The starting design is a helical minibinder of 79 residues, set against a protein from Gammaproteobacteria that contains an L,D-transpeptidase catalytic domain.

Target sequence: MSTWADVDLIKVDKSKRRMYLIDGNEVIREFRIALGKQPKGHKTTEGDQRTPEGLYFLDFILEDSKYYRSVHISYPNAQDLENARRFNLNPGGNIKIHGLKNGETKSASYIQSFDWTNGCIALTNQEMDEFIELVELGTPIEIYW

Starting binder: QRRVMTFRDWLEYPRLREYMLAEFREVERLERRFGDGTLRARLLEALARPSEESDAEEDAAQRRFFEEMFAWLEREARR

In silico complex, binder last:
Amino acid sequence: MSTWADVDLIKVDKSKRRMYLIDGNEVIREFRIALGKQPKGHKTTEGDQRTPEGLYFLDFILEDSKYYRSVHISYPNAQDLENARRFNLNPGGNIKIHGLKNGETKSASYIQSFDWTNGCIALTNQEMDEFIELVELGTPIEIYW
Amino acid sequence: QRRVMTFRDWLEYPRLREYMLAEFREVERLERRFGDGTLRARLLEALARPSEESDAEEDAAQRRFFEEMFAWLEREARR
């Protein structure tokens, strides 16, 4: 069902390795995603290889990336920062939605069959193109297990 | 040359401005209540952090963008 999509929410169900693009009450696109190598649990520390959980938004886009194209997610948020300060942790940062590494020779379906990032959310390059066409900066993203 | 969204372009997204300003004000609220004076610096460092999933040119462009955004947020939060 094709509509003039104004994606108003992105949901990432980490337990299912699925990203849903939502317009109102309708899921208009679904992607199978790859996560950080330690996929269970909220990211709290630089290097923990976890994908964040919580509410964030898309705040920066790079059209030509080492990983094809990328969109920055607003991790860490205020709560993540306070938690990190409280426990004297470095929360890390620079969590993105991006494509496959430039020059990748293995098939996209193989690469996306496991969690291979350091915490970012990976799409195939074709899916990344579709994603960028459908979303805009400021779109909220809710990431959960 | 990489095509990078300018900070002025970013300012044309009212919903993004609202979210970022709300987040920045929440950081200031937490700083007043629990802070040791470091939360704003921690925010900028986190936003400007290099990544293994990016290269130096990407990281530099991103740092410049977020530095401009942070300066704007500081001014706007004072009203």

The binder's helix 2 runs from target Phe57 and Leu137 to the target helix bearing Ala78, Leu81 and Arg85, which helix 3 also meets. The following loop reaches target His98 and Cys120, while helix 4 and the N-terminal loop cover target Phe60. All structures and outcomes here are computed, and nothing has been measured. Each step mutates the current lead, the best binder so far, and is compared with it.

## Step 1

Would I regret ordering Glu26Met, Glu58Arg and Phe66Tyr?

Prediction: Probably; binding gets far worse. In helix 4, Arg58 trades hydrogen bonds to target Ser65 and the Lys66 backbone for a salt bridge with Asp64. Tyr66 hydrogen-bonds to target Asp59 but leaves Phe60 and His72. Either exchange could be costly, while Met26 still touches target Ala78.

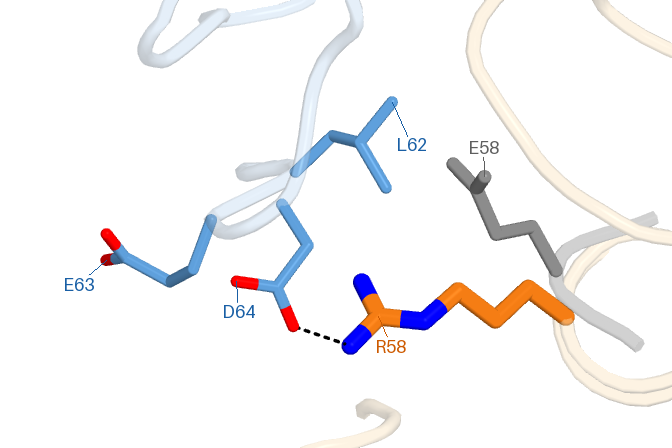
Glu58Arg near target Leu62, Glu63 and Asp64, with the old side chain overlaid in gray, the new one orange and target residues blue. Dashes in these pictures mark polar contacts in a single prediction; the text follows the consensus of the predictions, so the two can differ.

## Step 2

Which direction does binding move with Asp36Glu and Glu52Asp?

Prediction: Nowhere; it stays about flat. Both loop residues remain acidic and keep their target partners, Arg85 for position 36 and Lys66 and Asn118 for position 52.

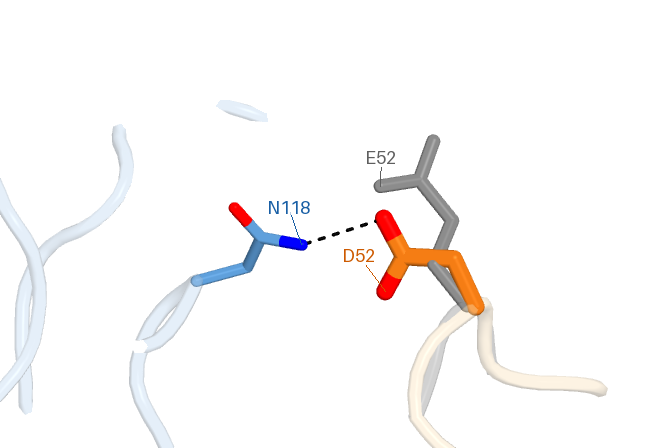
Glu52Asp beside target Asn118.

## Step 3

Say we engineer in Tyr13Arg and Tyr19Ala. Gain, loss or no real change?

Prediction: Gain, and this becomes the current lead. Loop residue Arg13 keeps target Leu137, while Ala19 in helix 2 keeps Phe57 but releases Gly138. Binder Arg15 now reaches target Asp6, Glu136 and the Val7 backbone. Its positive charge suits that acidic patch and may explain the gain, though neither mutation can be credited alone.

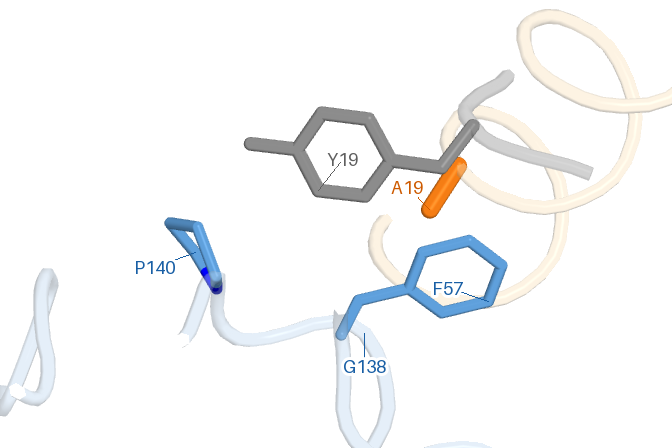
Tyr19Ala with target Phe57, Gly138 and Pro140.

## Step 4

Is the Arg3Asn, Ala19Asp, Phe34Leu variant a gain, a loss or neutral?

Prediction: Neutral. Asn3 pairs backbones with target Glu63, Asp19 stays on Phe57, and Leu34 shifts from Glu82 to Arg85. Binder Arg15 loses its new contacts, perhaps offset by a salt bridge from binder Arg33 to target Glu82.

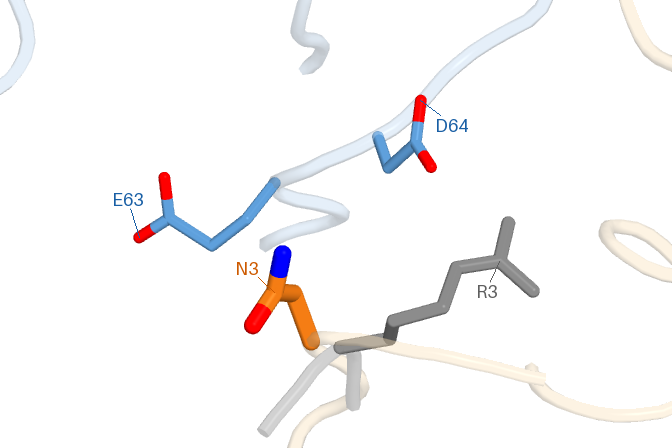
Arg3Asn near target Glu63 and Asp64.

## Step 5

Better, worse or tie for Phe34Tyr with Arg49Ala?

Prediction: Tie. Tyr34 keeps a ring against target Glu82. Loop residue Ala49 gives up the salt bridge to target Glu46 but retains its backbone hydrogen bond to Asn94, suggesting that the arginine side chain is dispensable.

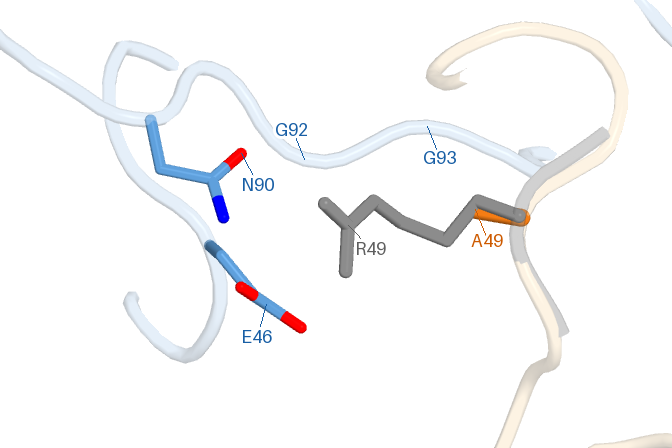
Arg49Ala near target Glu46, Asn90, Gly92 and Gly93.

## Step 6

What happens to binding with Arg2Lys, Val4Ala and Met20Gln?

Prediction: It improves, and all three are carried forward. Lys2 grazes target Glu63, and Gln20 lies on Phe57 as methionine did. Ala4 settles against target Phe60, while binder Met5 pairs backbones with target Ile61. A better-seated N-terminal loop is a plausible cause.

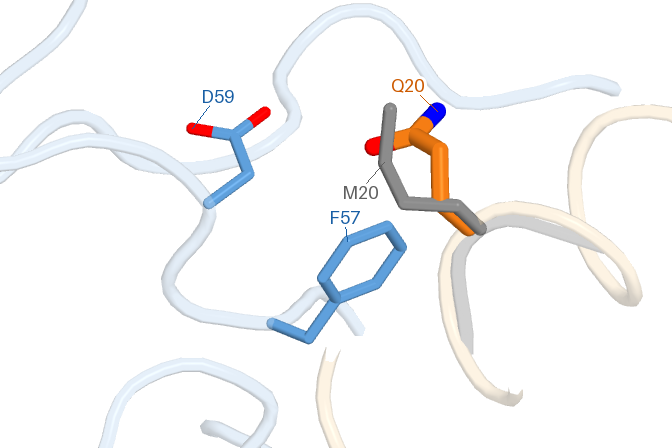
Met20Gln beside target Phe57 and Asp59.

## Step 7

Would I regret ordering Leu16Lys, Glu53Tyr and Phe65Arg?

Prediction: Probably; binding is much weaker. Lys16 gains a salt bridge to target Asp59 but leaves Phe57 and Gly138. Tyr53 abandons the loop's hydrogen bonds to target His98 and Asn118 and rests on Lys96, while Arg65 comes off Phe60. Hydrophobic packing and a polar anchor disappear together, so the blame cannot be divided.

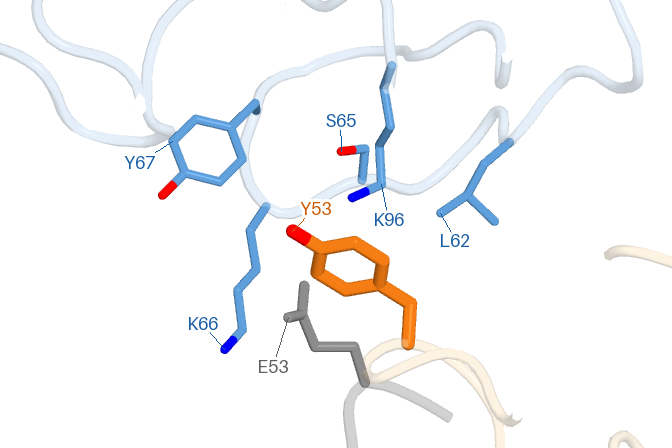
Glu53Tyr, with the old binder overlaid, near target Lys66, Tyr67 and Lys96.

## Step 8

Which way does binding move with Ala4Val, Arg15Ala and Val27Trp?

Prediction: Sharply downward. In helix 2, Ala15 cannot reproduce arginine's bonds to target Glu136 and the Val7 backbone. Val4 adds contact with target Leu62 and Trp27 with Leu81, but binder Met5 parts from target Ile61. Losing the arginine may matter, although the added bulk could too.

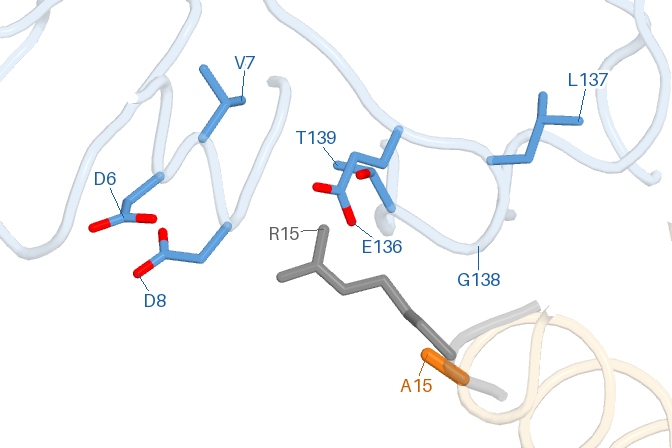
Arg15Ala near target Asp6, Val7 and Glu136.

## Step 9

Say we introduce Ala4Tyr, Leu30Phe and Arg42Gln. Gain, loss or no real change?

Prediction: Loss. Tyr4 moves from target Phe60 to Leu62, Phe30 adds Glu82 to its Ala78 contact, and Gln42 in helix 3 hydrogen-bonds to Arg85. These contacts do not clearly explain the decline.

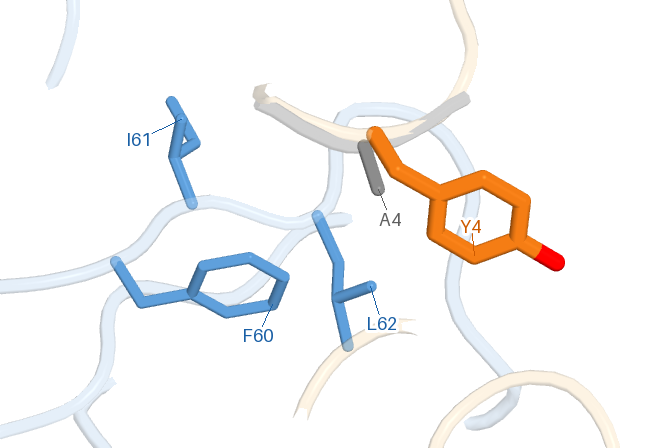
Ala4Tyr near target Phe60, Ile61 and Leu62.

## Step 10

How would you label Ala4Leu, Glu23Lys and Arg49Gln: gain, loss or neutral?

Prediction: Neutral. Lys23 in helix 2 switches its hydrogen bonding from the target backbone at Ala78 to Ser74 and Pro76, and Gln49 keeps the backbone bond to Asn94. Leu4 also moves from target Phe60 to Leu62, so that shift need not be harmful.

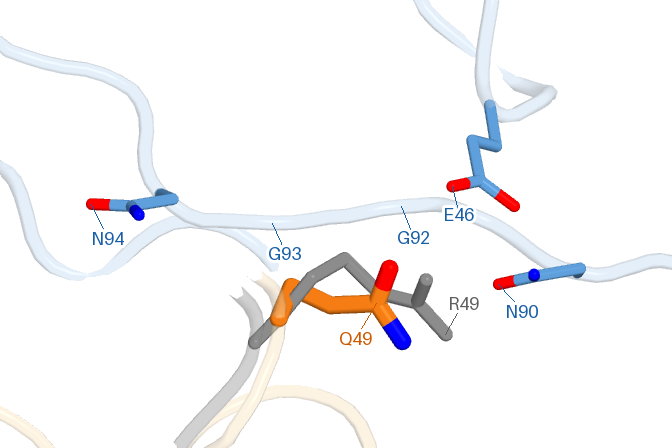
Arg49Gln near target Gly92, Gly93 and Asn94.

## Step 11

Which tag fits Leu39Ala with Pro50Gln: better, worse or tie?

Prediction: Worse. Ala39 in helix 3 no longer reaches target Leu81 and Arg85, and Gln50 loses a faint touch on Asn94. The lost leucine packing is a likely cause, though removing proline could also loosen the loop.

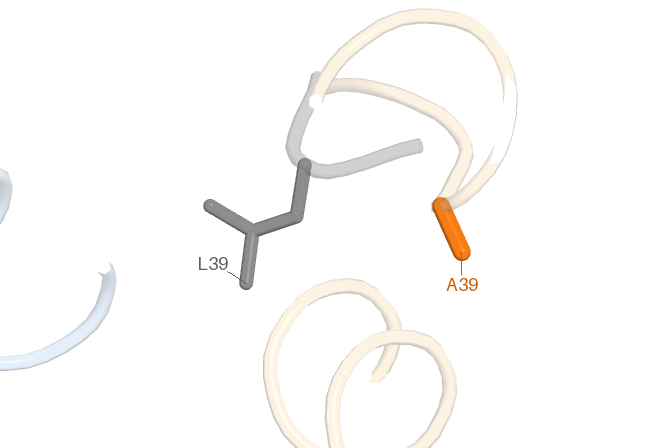
Leu39Ala, with the old binder overlaid and no target residue near enough to draw.

## Step 12

What happens if we go with Leu16Val and Leu47Phe?

Prediction: Binding is roughly unchanged. Val16 preserves leucine's contacts, including target Phe57 and Leu137, so a smaller hydrophobic group seems sufficient. Phe47 in helix 3 spreads over target His72, Ser74, Tyr75 and Pro76 without a net benefit.

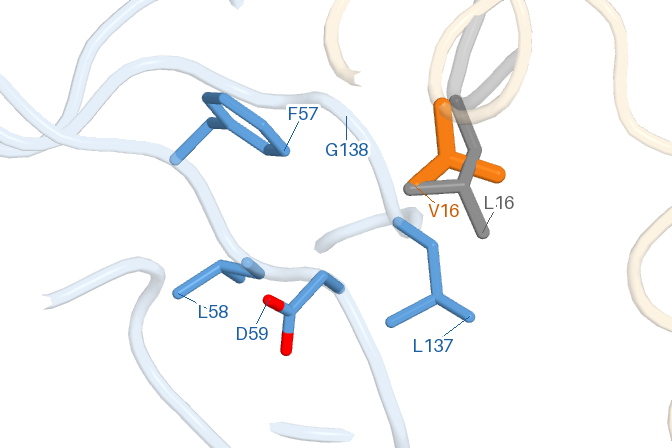
Leu16Val among target Phe57, Asp59, Leu137 and Gly138.

## Step 13

Would I regret ordering Gly37Pro and Ser51Gly?

Prediction: Not really; binding is about the same. Loop position 37 stays clear of the target, and Gly51 only brushes target Asn94, where serine was packed. That small contact appears expendable.

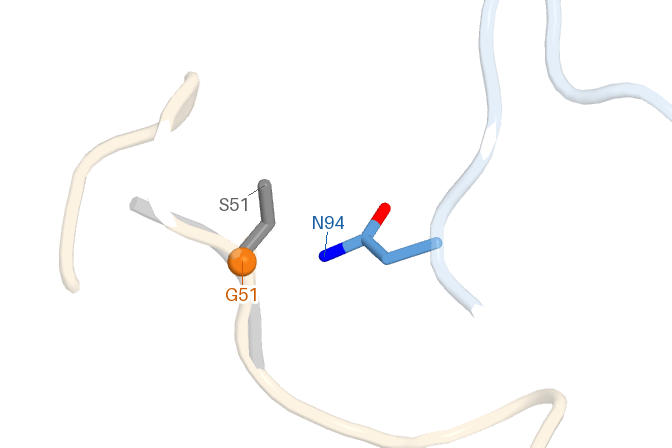
Ser51Gly beside target Asn94.

## Step 14

Where does binding go with Phe34Tyr and Glu52Ala?

Prediction: It stays level. Tyr34 in helix 2 matches phenylalanine's contacts with target Glu82 and Arg85. Position 52 only skims target Lys66 and Asn118 either way, so its charge seems unnecessary.

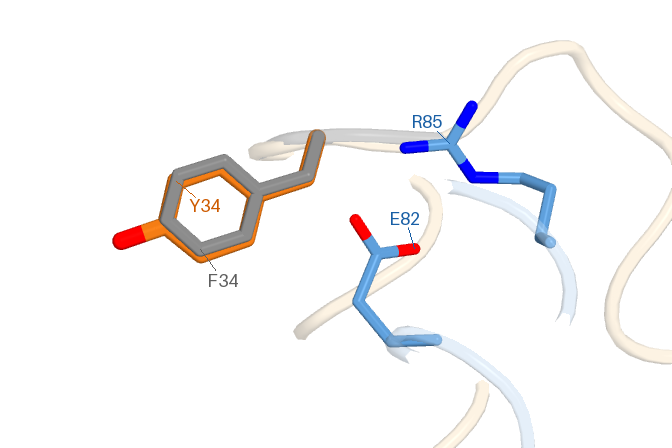
Phe34Tyr beside target Glu82 and Arg85.

## Step 15

Say we build in Ala19Ile, Arg49His and Asp59Leu. Gain, loss or no real change?

Prediction: No real change. Ile19 picks up target Gly138 as binder Leu16 releases it. His49 hydrogen-bonds to target Glu46 and keeps the Asn94 backbone bond, while binder position 59, in helix 4, remains peripheral.

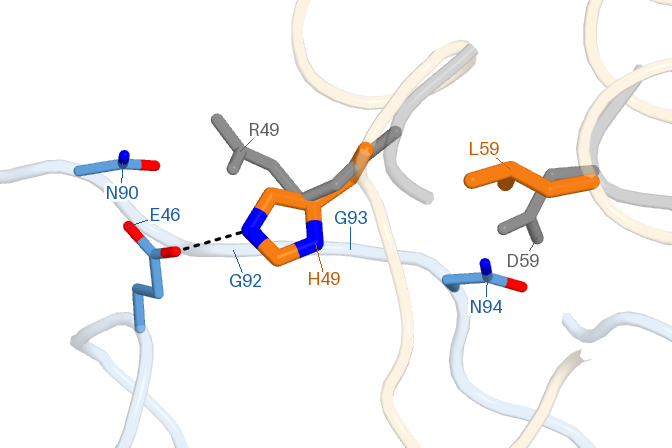
Arg49His and Asp59Leu near target Glu46, Gly92 and Asn94.

## Step 16

Is Glu23Gln with Leu43Phe and Arg49Ala a gain, a loss or neutral?

Prediction: Neutral. Gln23 trades the target's Ala78 backbone for Ser74, and Phe43 takes over leucine's packing on Leu81. Ala49 again holds target Asn94 through its backbone, which needs no particular side chain.

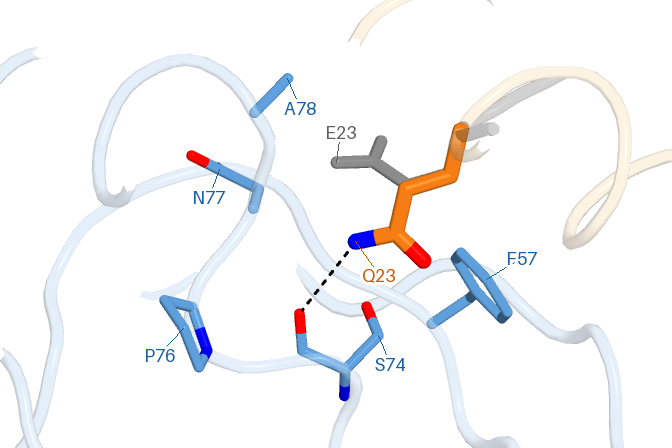
Glu23Gln near target Phe57, Ser74 and Ala78.

## Step 17

Better, worse or tie for Ala19Asp, Leu39Tyr and Glu58Lys?

Prediction: Far worse, with no reliable pose from which to read contacts. Asp19 is tolerated in step 4, which points toward the other mutations. Tyr39 might crowd target Leu81 and Arg85, and Lys58 puts a positive charge near target Lys66.

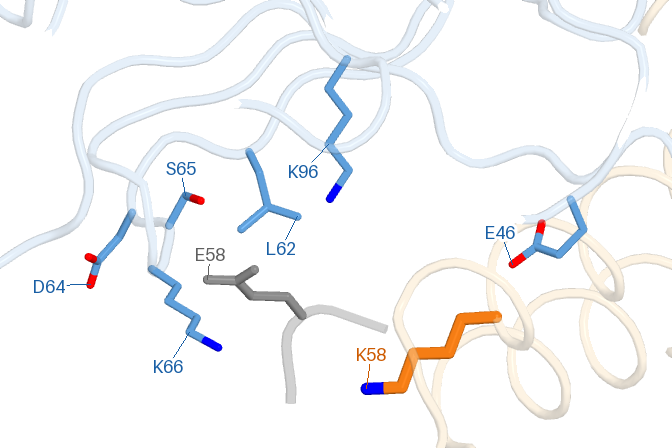
Glu58Lys laid onto the earlier design's pose, near target Leu62, Ser65 and Lys66.

## Step 18

What happens to binding with Met5Tyr and Phe34Lys?

Prediction: It gets weaker. Tyr5 keeps methionine's contacts with target Phe60, Ile61 and Leu137. Lys34 loses the packing on target Glu82 and may be repelled by Arg85, but the mutations are not tested separately.

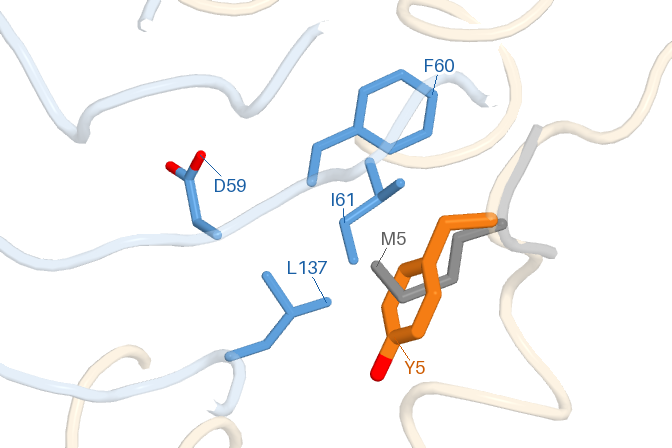
Met5Tyr among target Phe60, Ile61 and Leu137.

## Step 19

Would I regret ordering Leu43Ile, Glu58Lys and Ala61Leu?

Prediction: Probably; binding drops steeply. Ile43 stays on target Leu81, and Leu61 remains at the fringe of Phe60. Lys58 loses target Leu62, Ser65 and Lys66, and the N-terminal loop's backbone pairing also goes. As in steps 1 and 17, a positive charge at 58 accompanies a large loss, suggesting that glutamate suits this site.

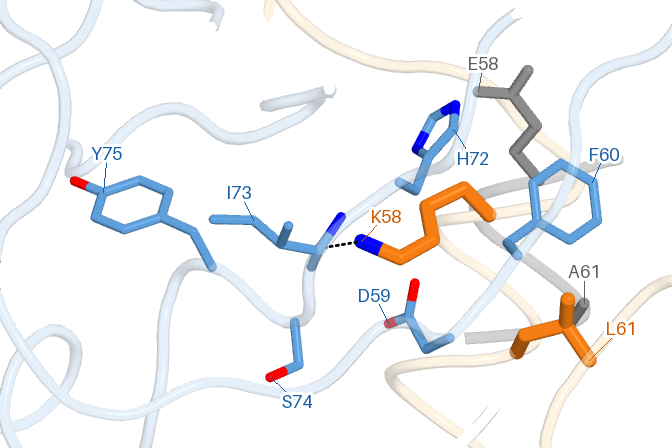
Glu58Lys and Ala61Leu, with the old binder overlaid, near target Asp59, Phe60 and His72.

## What the target wants

The best design comes from step 6 and carries Arg2Lys, Val4Ala, Tyr13Arg, Tyr19Ala and Met20Gln. It is predicted to bind better than the start, with a confidently modelled interface.

Final binder: QKRAMTFRDWLERPRLREAQLAEFREVERLERRFGDGTLRARLLEALARPSEESDAEEDAAQRRFFEEMFAWLEREARR

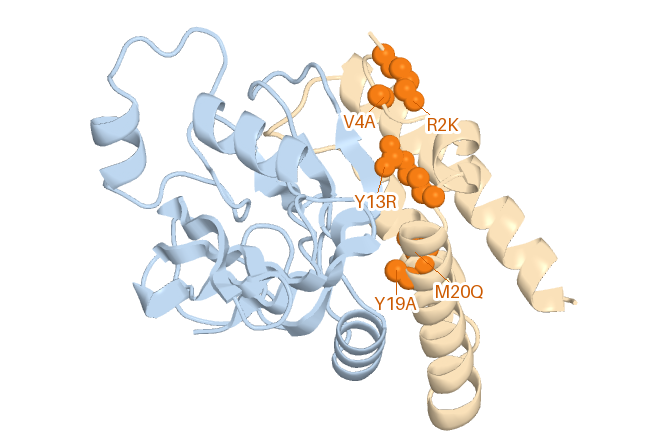
The final complex, with the target pale blue, the binder pale orange and side chains that differ from the start as orange spheres.

The predictions favor hydrophobic side chains at binder position 16 against target Phe57 and Leu137, at 39 and 43 against Leu81, and at 65 and 66 against Phe60. They also favor the binder's Glu53 bonding to target His98 and Asn118, Glu58 beside Ser65 and Lys66, and Arg15 facing Glu136. In the best design, the binder's N-terminal loop pairs backbones with target Ile61 and Glu63. Binder positions 23, 49 and 52 accept varied side chains.

The clearest thing to avoid is a positive charge at binder position 58. Stripping the side chain at 15 or 39, placing a charge at 16, 34 or 65, and putting tyrosine at 53 also accompany predicted losses. Because mutations always arrive in groups, each of these preferences remains an inference.